# Tuning a minibinder against a bacterial monooxygenase

The target is an antibiotic biosynthesis monooxygenase from a Nitrospinota bacterium: MYIVMNRFQVAEGREGEFEEIWRTRDSYLKEVDGFREFNLLRGEGGDFISHTIWESKSAFEGWVGSDAFHKAHSRASETPPDIFAGPAKVSMYDVLMTQTK

The starting design is a 94-residue minibinder: GSKLVEKLIKALKKAIEPEDLKLAEKIKKALEKKGAETPEDIAKVLKELFKDDDEVKIVYAGNFIGVPIKGKRPVWLLITEDGEVKAFVSPKSQ

A model of the two together, with the target as the first chain:
Amino acid sequence: MYIVMNRFQVAEGREGEFEEIWRTRDSYLKEVDGFREFNLLRGEGGDFISHTIWESKSAFEGWVGSDAFHKAHSRASETPPDIFAGPAKVSMYDVLMTQTK
Amino acid sequence: GSKLVEKLIKALKKAIEPEDLKLAEKIKKALEKKGAETPEDIAKVLKELFKDDDEVKIVYAGNFIGVPIKGKRPVWLLITEDGEVKAFVSPKSQ
Repeated sequence: MYIVMNRFQVAEGREGEFEEIWRTRDSYLKEVDGFREFNLLRGEGGDFISHTIWESKSAFEGWVGSDAFHKAHSRASETPPDIFAGPAKVSMYDVLMTQTK
Repeated sequence: GSKLVEKLIKALKKAIEPEDLKLAEKIKKALEKKGAETPEDIAKVLKELFKDDDEVKIVYAGNFIGVPIKGKRPVWLLITEDGEVKAFVSPKSQ
């Protein structure tokens, strides 16, 4: 299992607009082999995380090279930059342990 | 700064085939000429460099920079939080 997080800092007062962008865009992730789960996380103070779970690192890398990725990101640079208070930050983790109830 | 460009070019050269190394050198020279230091600087230079290439749709998407390769899928470069560059090569498009 492999987890990738893209962390956004959203400008004060622009949080609803950011959420609507995600609500209305198709990510095409359902088409991707080895994709497991997507969660959009809202924290305090404009903190948001796009949280994805993959069967493997190779599955994530396959997504980045896929038509699904290309379609989902084809106009990402046209998002108004003033919605963000700072640059996005990406982190990636191998899952060492999972516990479920 | 110029360390990010060095890491990006190193990652790109490692990910592409030898026949495409001239493109990597063209990109390197363009970035150095403009003094590109940030991911945004790099994206701006690459957008201008490939503005007439109809095979290129995206050169910057969040933390991903797509480098077009003629007749092949782009090489995607991820700039991580710690300033490293990772390259993702698509499965064969040929």

The site combines a helical face of the target, around Phe60, Val64, Phe69 and His73, with a strand carrying Val90 and Met92. The binder meets it with loops and two strands. Every structure and binding outcome here is computed, with nothing measured in the lab.

Each trial mutates the current lead, beginning with the starting design.

## Trial 1: Lys57 to Arg, Ile58 to Val, Trp76 to Glu

In a binder loop, Lys57 grazes target Ser74 and Ile58 rests against His73 and Ser74. Strand residue Trp76 covers target Val64 and Phe69. In simulations, the variant is predicted to bind about as favorably as the current lead, which stays. Its pose is too uncertain to explain why losing a large aromatic ring costs so little.

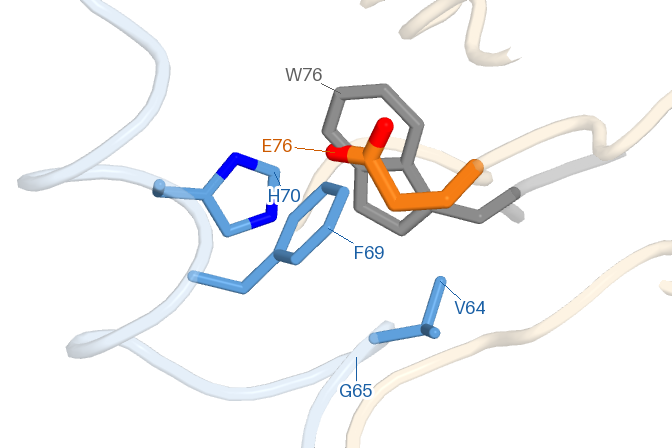
Trp76 to Glu near target Val64 and Phe69, with the old side chain gray, the new one orange and target residues blue. Here and below, any dashes link polar atoms that lie close in one sampled model; only those that persist from model to model count as bonds in the text.

## Trial 2: Phe88 to Leu

The binder's Phe88, on a strand, lies against target Phe60, Glu61 and Val64. The variant is predicted to bind about as well and is not kept. No reliable pose emerges, though leucine may preserve enough hydrophobic character.

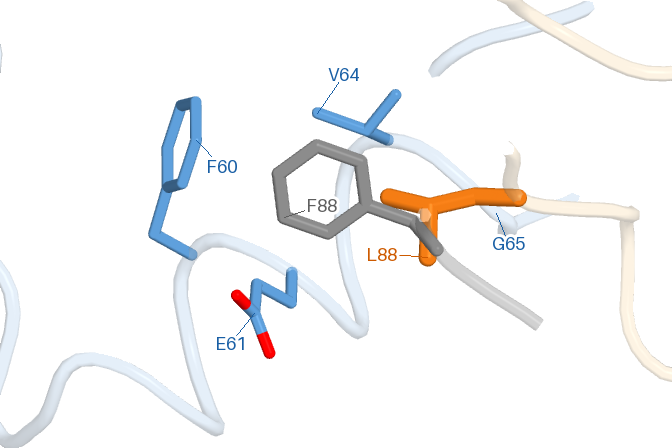
Phe88 to Leu beside target Phe60, Glu61 and Val64.

## Trial 3: Ala61 to Pro

Loop residue Ala61 touches target His73. With proline introduced, predicted binding holds steady, so the lead is unchanged. Pro61 meets target Phe84, and binder Val59 takes over from Ile58 at His73, apparently an even trade.

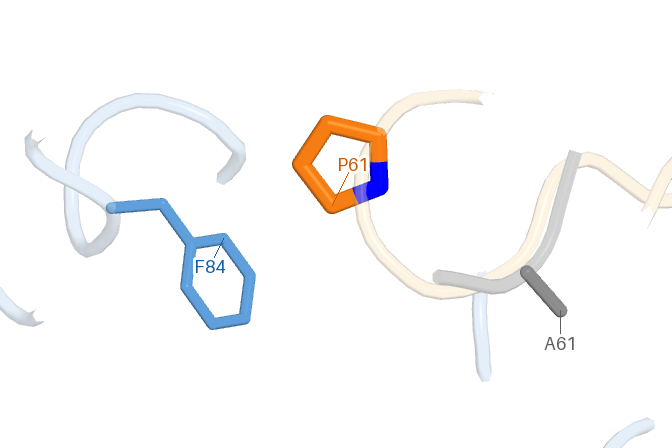
Ala61 to Pro near target Phe84, with the old binder overlaid on the new pose.

## Trial 4: Lys57 to Met, Asn63 to Gly

Lys57 only brushes target Ser74, while loop residue Asn63 hydrogen-bonds to target Asn6 and contacts Ala88 and Val90. In simulations of the complex, the variant is predicted to bind more favorably, and it becomes the current lead.

The pose shifts. Met57 lies along target His73, Ser74, Arg75 and Ser77, and although Gly63 makes little contact, the backbone of binder Gly62 now bonds to target Asn6. Glycine's flexibility may let the loop settle, but either mutation could be responsible.

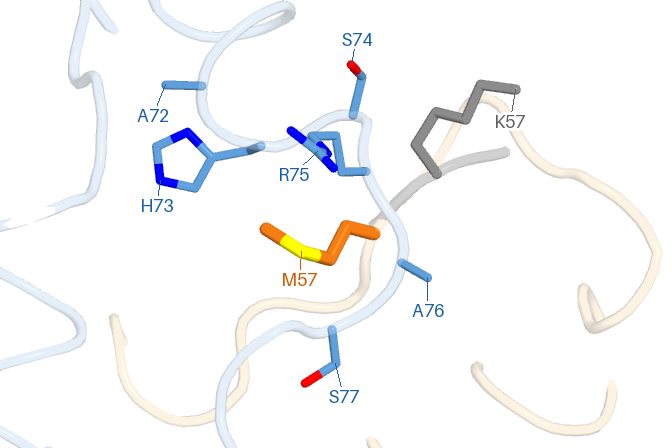
Lys57 to Met along target Ala72 to Ser77, with the old binder overlaid on the new pose.

## Trial 5: Glu40 to Lys, Glu55 to Leu, Tyr60 to Ile

Helix residue Glu40 skims target Pro87, which loop residue Tyr60 presses against. Glu55 lightly touches target His70 and Ser74. The variant is predicted to bind worse and is dropped. Without a dependable pose, the cause remains open.

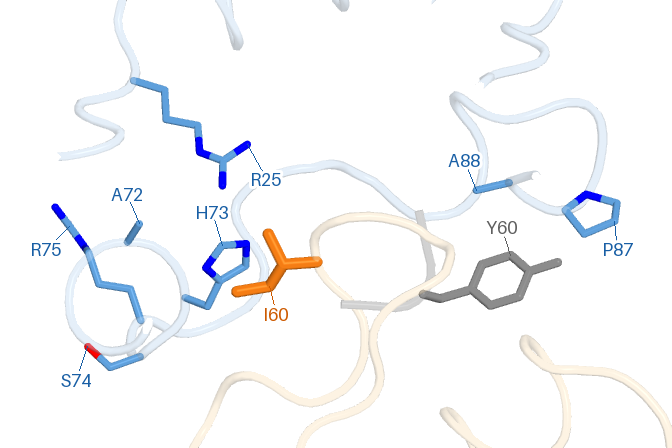
Tyr60 to Ile near target Pro87 and Ala88, with the variant overlaid on the earlier pose.

## Trial 6: Glu40 to Trp, Val56 to Asp, Thr80 to Asp

Glu40 again starts at the edge of target Pro87. Loop residue Val56 has no lasting contact, and strand residue Thr80 touches target Met92. With these mutations, predicted binding improves, and all three enter the lead.

Trp40 spreads over target Phe84, Gly86 and Pro87, a nonpolar patch that plausibly suits a broad ring better than a carboxylate. Asp56 forms a backbone hydrogen bond with target Arg75, while Asp80 makes only glancing contact. Their separate contributions are unknown.

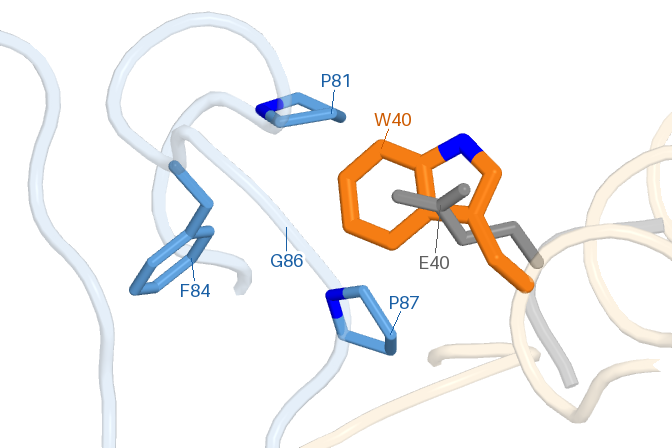
Glu40 to Trp beside target Pro81, Phe84, Gly86 and Pro87.

## Trial 7: Lys47 to His, Phe64 to Val, Arg73 to His

Helix residue Lys47 and loop residue Arg73 form salt bridges with target Glu78 and Asp67, respectively. The binder's Phe64, also in a loop, sits against target Val64 and Phe69. The variant is computed to bind far less favorably and is discarded. Its placement is unresolved, and lost charges, the lost ring or both could be to blame.

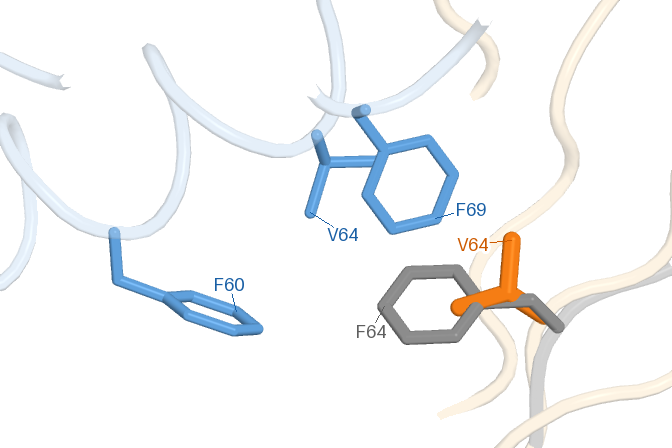
Binder Phe64 to Val near target Phe60, Val64 and Phe69.

## Trial 8: Ile58 to Thr, Phe64 to Gln, Lys86 to Tyr

Ile58 contacts target His73, Ser74 and Glu78, with a backbone hydrogen bond to His73. Phe64 occupies its hydrophobic patch, and strand residue Lys86 has no regular partner. The variant is predicted to bind much worse and is rejected. No trustworthy pose appears, but Phe64 is a suspect shared with the previous trial.

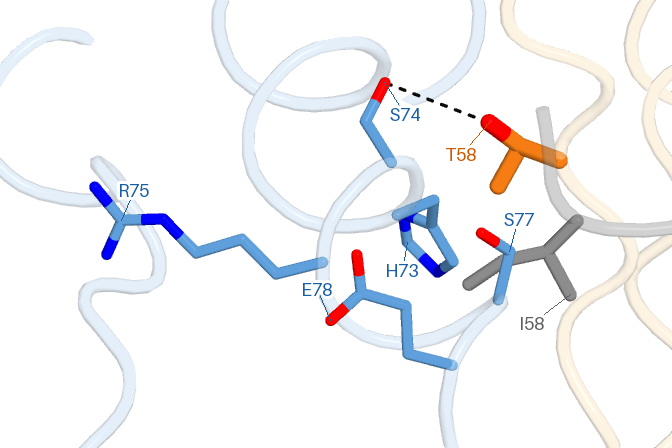
Ile58 to Thr beside target His73, Ser74 and Glu78.

## Trial 9: Phe64 to Val

Here the binder's ring against target Val64 and Phe69 is replaced on its own. Predicted binding declines sharply, so the lead keeps Phe64. Although the pose is uncertain, this mutation alone is enough for a large loss. Valine is hydrophobic but short, and glutamine is polar, so the site probably needs nonpolar bulk.

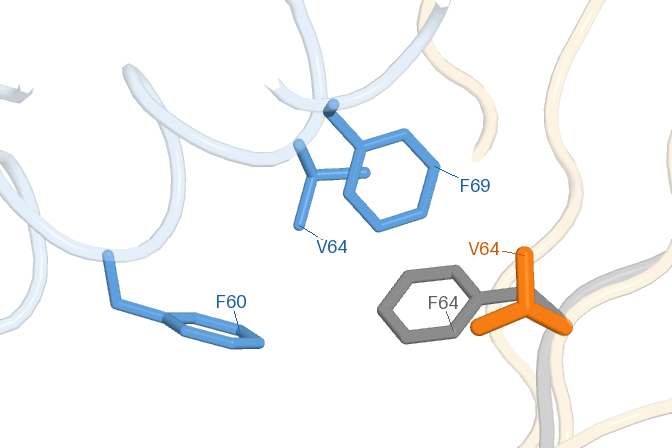
Binder Phe64 to Val facing target Phe60, Val64 and Phe69.

## Trial 10: Glu55 to Thr, Gly62 to Lys, Arg73 to Ser

Glu55 and Gly62 make backbone hydrogen bonds to target Arg75 and Asn6, respectively, and Arg73 pairs with target Asp67. From the modelled complex, the variant is expected to bind less favorably, so it is set aside. Thr55 and Ser73 disengage. Lys62 keeps its bond and reaches target Phe8, but brings a positive charge near target Arg25, possibly adding repulsion to those losses.

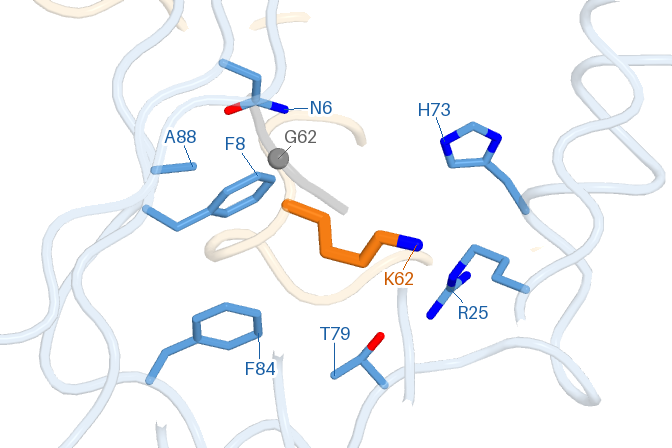
Gly62 to Lys near target Asn6, Phe8 and Arg25.

## Trial 11: Glu55 to Asp, Met57 to Glu

Glu55 bonds to target Arg75, and Met57 now only skims His73, Ser74 and Arg75. The prediction is that this variant probably binds worse, so the lead stands. Asp55 loses contact. Glu57 gains a salt bridge to target Arg75 but also approaches target Glu78, whose like charge may cancel the benefit.

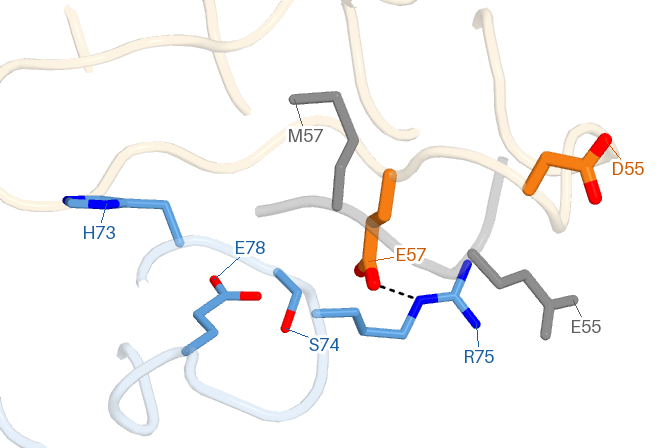
Met57 to Glu and Glu55 to Asp near target Arg75 and Glu78.

## Trial 12: Trp40 to Glu, Asp54 to Lys, Ile58 to Pro

Trp40 covers target Phe84, Gly86 and Pro87, loop residue Asp54 has no steady partner, and Ile58 holds the target near His73. With the mutations, predicted binding declines, and none is kept.

Glu40 reaches only Pro87, Lys54 finds no partner and Pro58 lets go. Binder Tyr60 also loses its hydrogen bond to target Ala88's backbone. The result fits a useful role for Trp40 without isolating it.

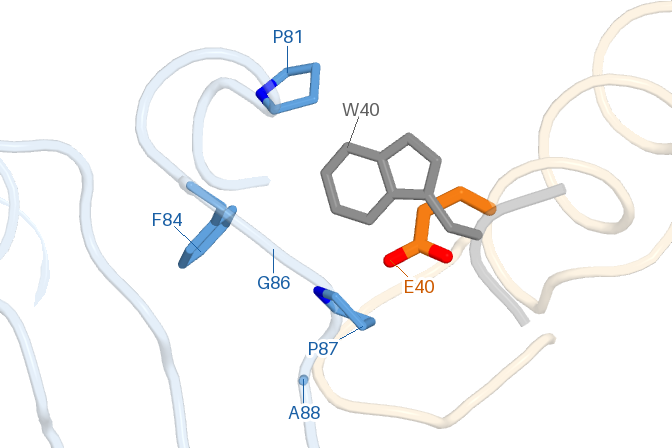
Trp40 to Glu beside target Phe84, Gly86 and Pro87.

## Trial 13: Lys47 to His, Asp56 to Gln, Pro74 to Tyr

Lys47 pairs with target Glu78, Asp56 bonds to the backbone of target Arg75, and loop residue Pro74 touches target His70. In simulations, the variant is predicted to bind less favorably, and it is dropped.

Tyr74 stays on His70 and Gln56 moves to target Ser77. The salt bridges from binder positions 47 and 73 disappear, as does Tyr60's hydrogen bond. These polar losses may add up.

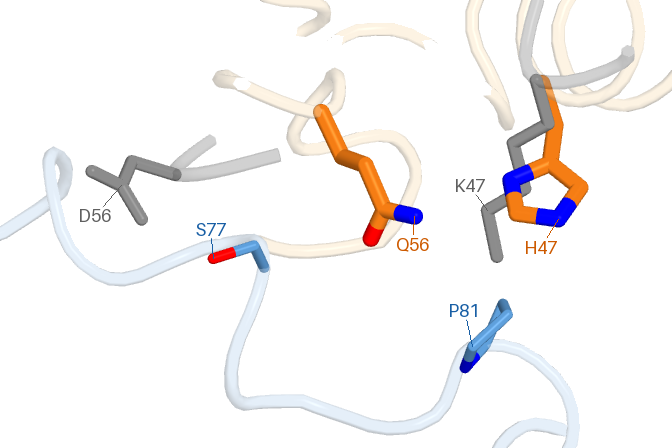
Asp56 to Gln and Lys47 to His with target Ser77 and Pro81, the old binder overlaid on the new pose.

## Trial 14: Met57 to Trp, Val59 to Asp, Leu78 to Pro

Met57 lightly touches the target around Arg75, Val59 has no stable contact, and strand residue Leu78 nestles against target Phe60, Val90 and Met92. The variant is predicted to bind worse, leaving the lead in place.

Trp57 leans on target Arg75 and Asp59 grazes Ser74 and Ser77, but Pro78 retains only Val90. Proline lacks a backbone NH and usually fits strands poorly, which may contribute.

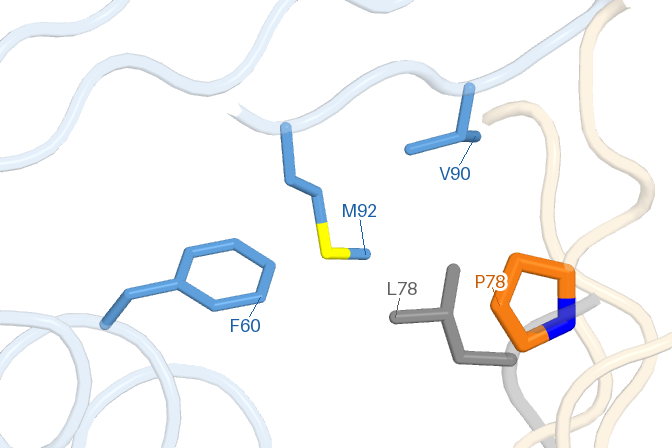
Leu78 to Pro near target Phe60, Val90 and Met92.

## Trial 15: Leu78 to Tyr

This time Leu78, against target Phe60, Val90 and Met92, changes alone. With tyrosine introduced, predicted binding improves greatly, giving a new lead.

Tyr78 lies on Val90 and Met92, and the pose shifts. Binder Trp40 gains target Pro81, Ala61 returns to target His73, and Phe64 reaches target Val90. The larger ring may seat the binder better across the nonpolar surface, outweighing the loss of Arg73's salt bridge and Glu81's backbone bond to target Val90.

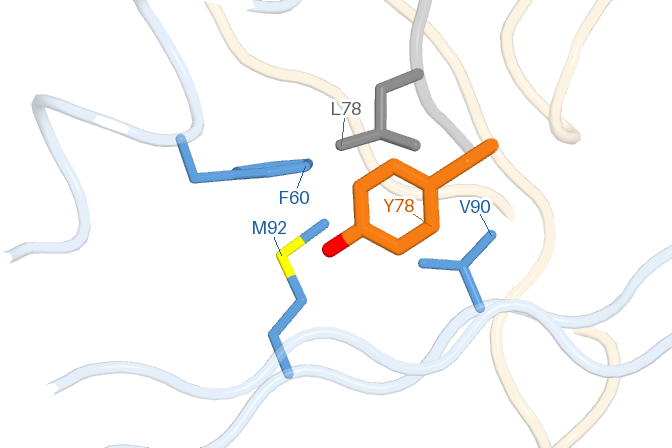
Leu78 to Tyr beside target Phe60, Val90 and Met92.

## Trial 16: Phe88 to Tyr

Phe88 still contacts target Phe60, Glu61 and Val64. The variant is computed to bind less favorably than the current lead and is not adopted. Tyr88 loses Phe60, and binder Ser90 loses its hydrogen bonds to the backbone of target Glu61 and Val64. Since the smaller leucine was tolerated earlier, the added hydroxyl may be too bulky or polar here.

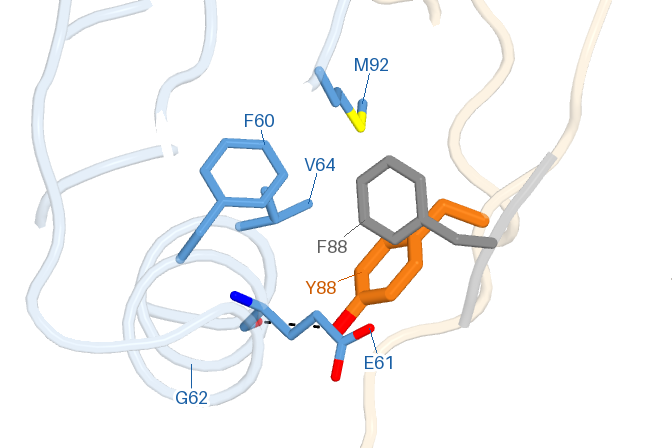
Phe88 to Tyr near target Phe60, Glu61 and Val64.

## Trial 17: Asp56 to Leu

In the current pose, Asp56 just brushes target His70. The variant is predicted to bind about as well, so Asp56 stays. Leu56 makes no lasting contact, suggesting that this side chain now matters little.

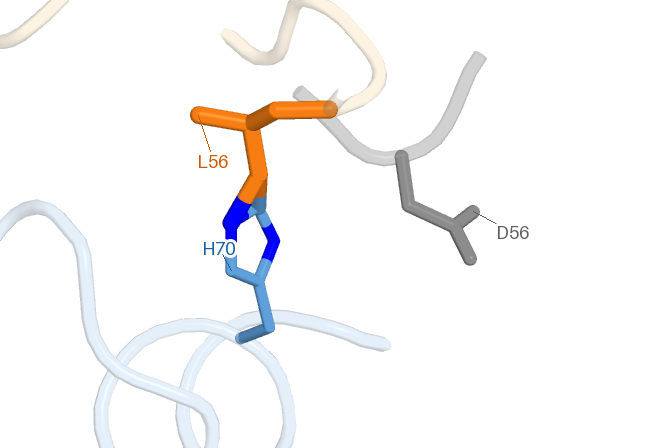
Asp56 to Leu near target His70, with the old binder overlaid on the new pose.

## Trial 18: Tyr60 to Phe, Ala61 to Asp, Phe88 to Leu

Binder Tyr60 hydrogen-bonds to target Ala88's backbone, Ala61 touches target His73, and Phe88 rests on target Phe60, Glu61 and Val64. With these mutations, predicted binding declines, and the lead is retained.

The new phenylalanine lacks a hydroxyl and loses the Ala88 bond. Asp61 gains a salt bridge to target Arg25, and Leu88 trades target Glu61 for Met92. The new charge pair apparently cannot offset the losses, though no single mutation can be blamed.

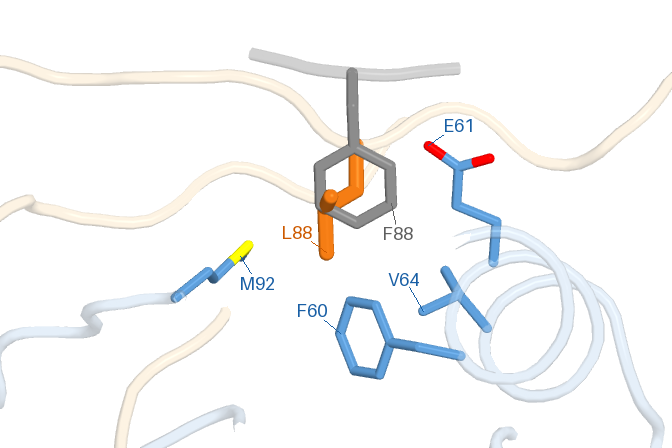
Phe88 to Leu among target Phe60, Glu61, Val64 and Met92.

## What this target wants from a binder

The best design comes from trial 15 and is predicted to bind far better than the start, with a confidently modelled interface. It carries Trp40, Asp56, Met57, Gly63, Tyr78 and Asp80.

Its sequence is: GSKLVEKLIKALKKAIEPEDLKLAEKIKKALEKKGAETPWDIAKVLKELFKDDDEDMIVYAGGFIGVPIKGKRPVWLYIDEDGEVKAFVSPKSQ

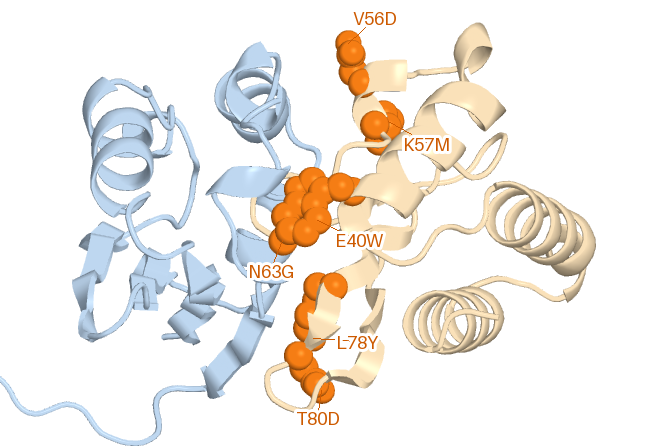
The final complex, with the target pale blue, the binder pale orange and side chains that differ from the start as orange spheres.

The predictions favor large aromatic side chains on the target's nonpolar surface. The clearest cases are binder Phe64, finally against target Phe60, Val64, Val90 and Met92, and Tyr78, on Val90 and Met92. Phe88 suits the helical face better than tyrosine does. Trp40 on the target's Pro81 to Pro87 stretch looks useful but was never changed alone. Trp76 covers target Val64 and Phe69, though an early variant fared about as well without it.

Hydrogen bonds surround this core. Binder Tyr60, Ile79 and Ser90 engage the target's backbone, and Gly62's backbone meets target Asn6. Binder Glu81 adds a salt bridge to target Arg7.

The predictions argue against shrinking position 64 or adding a hydroxyl at 88. More tentatively, they disfavor a polar residue at 64, proline at 58 or 78, and charges placed near like charges. Position 56 appears to have room to vary.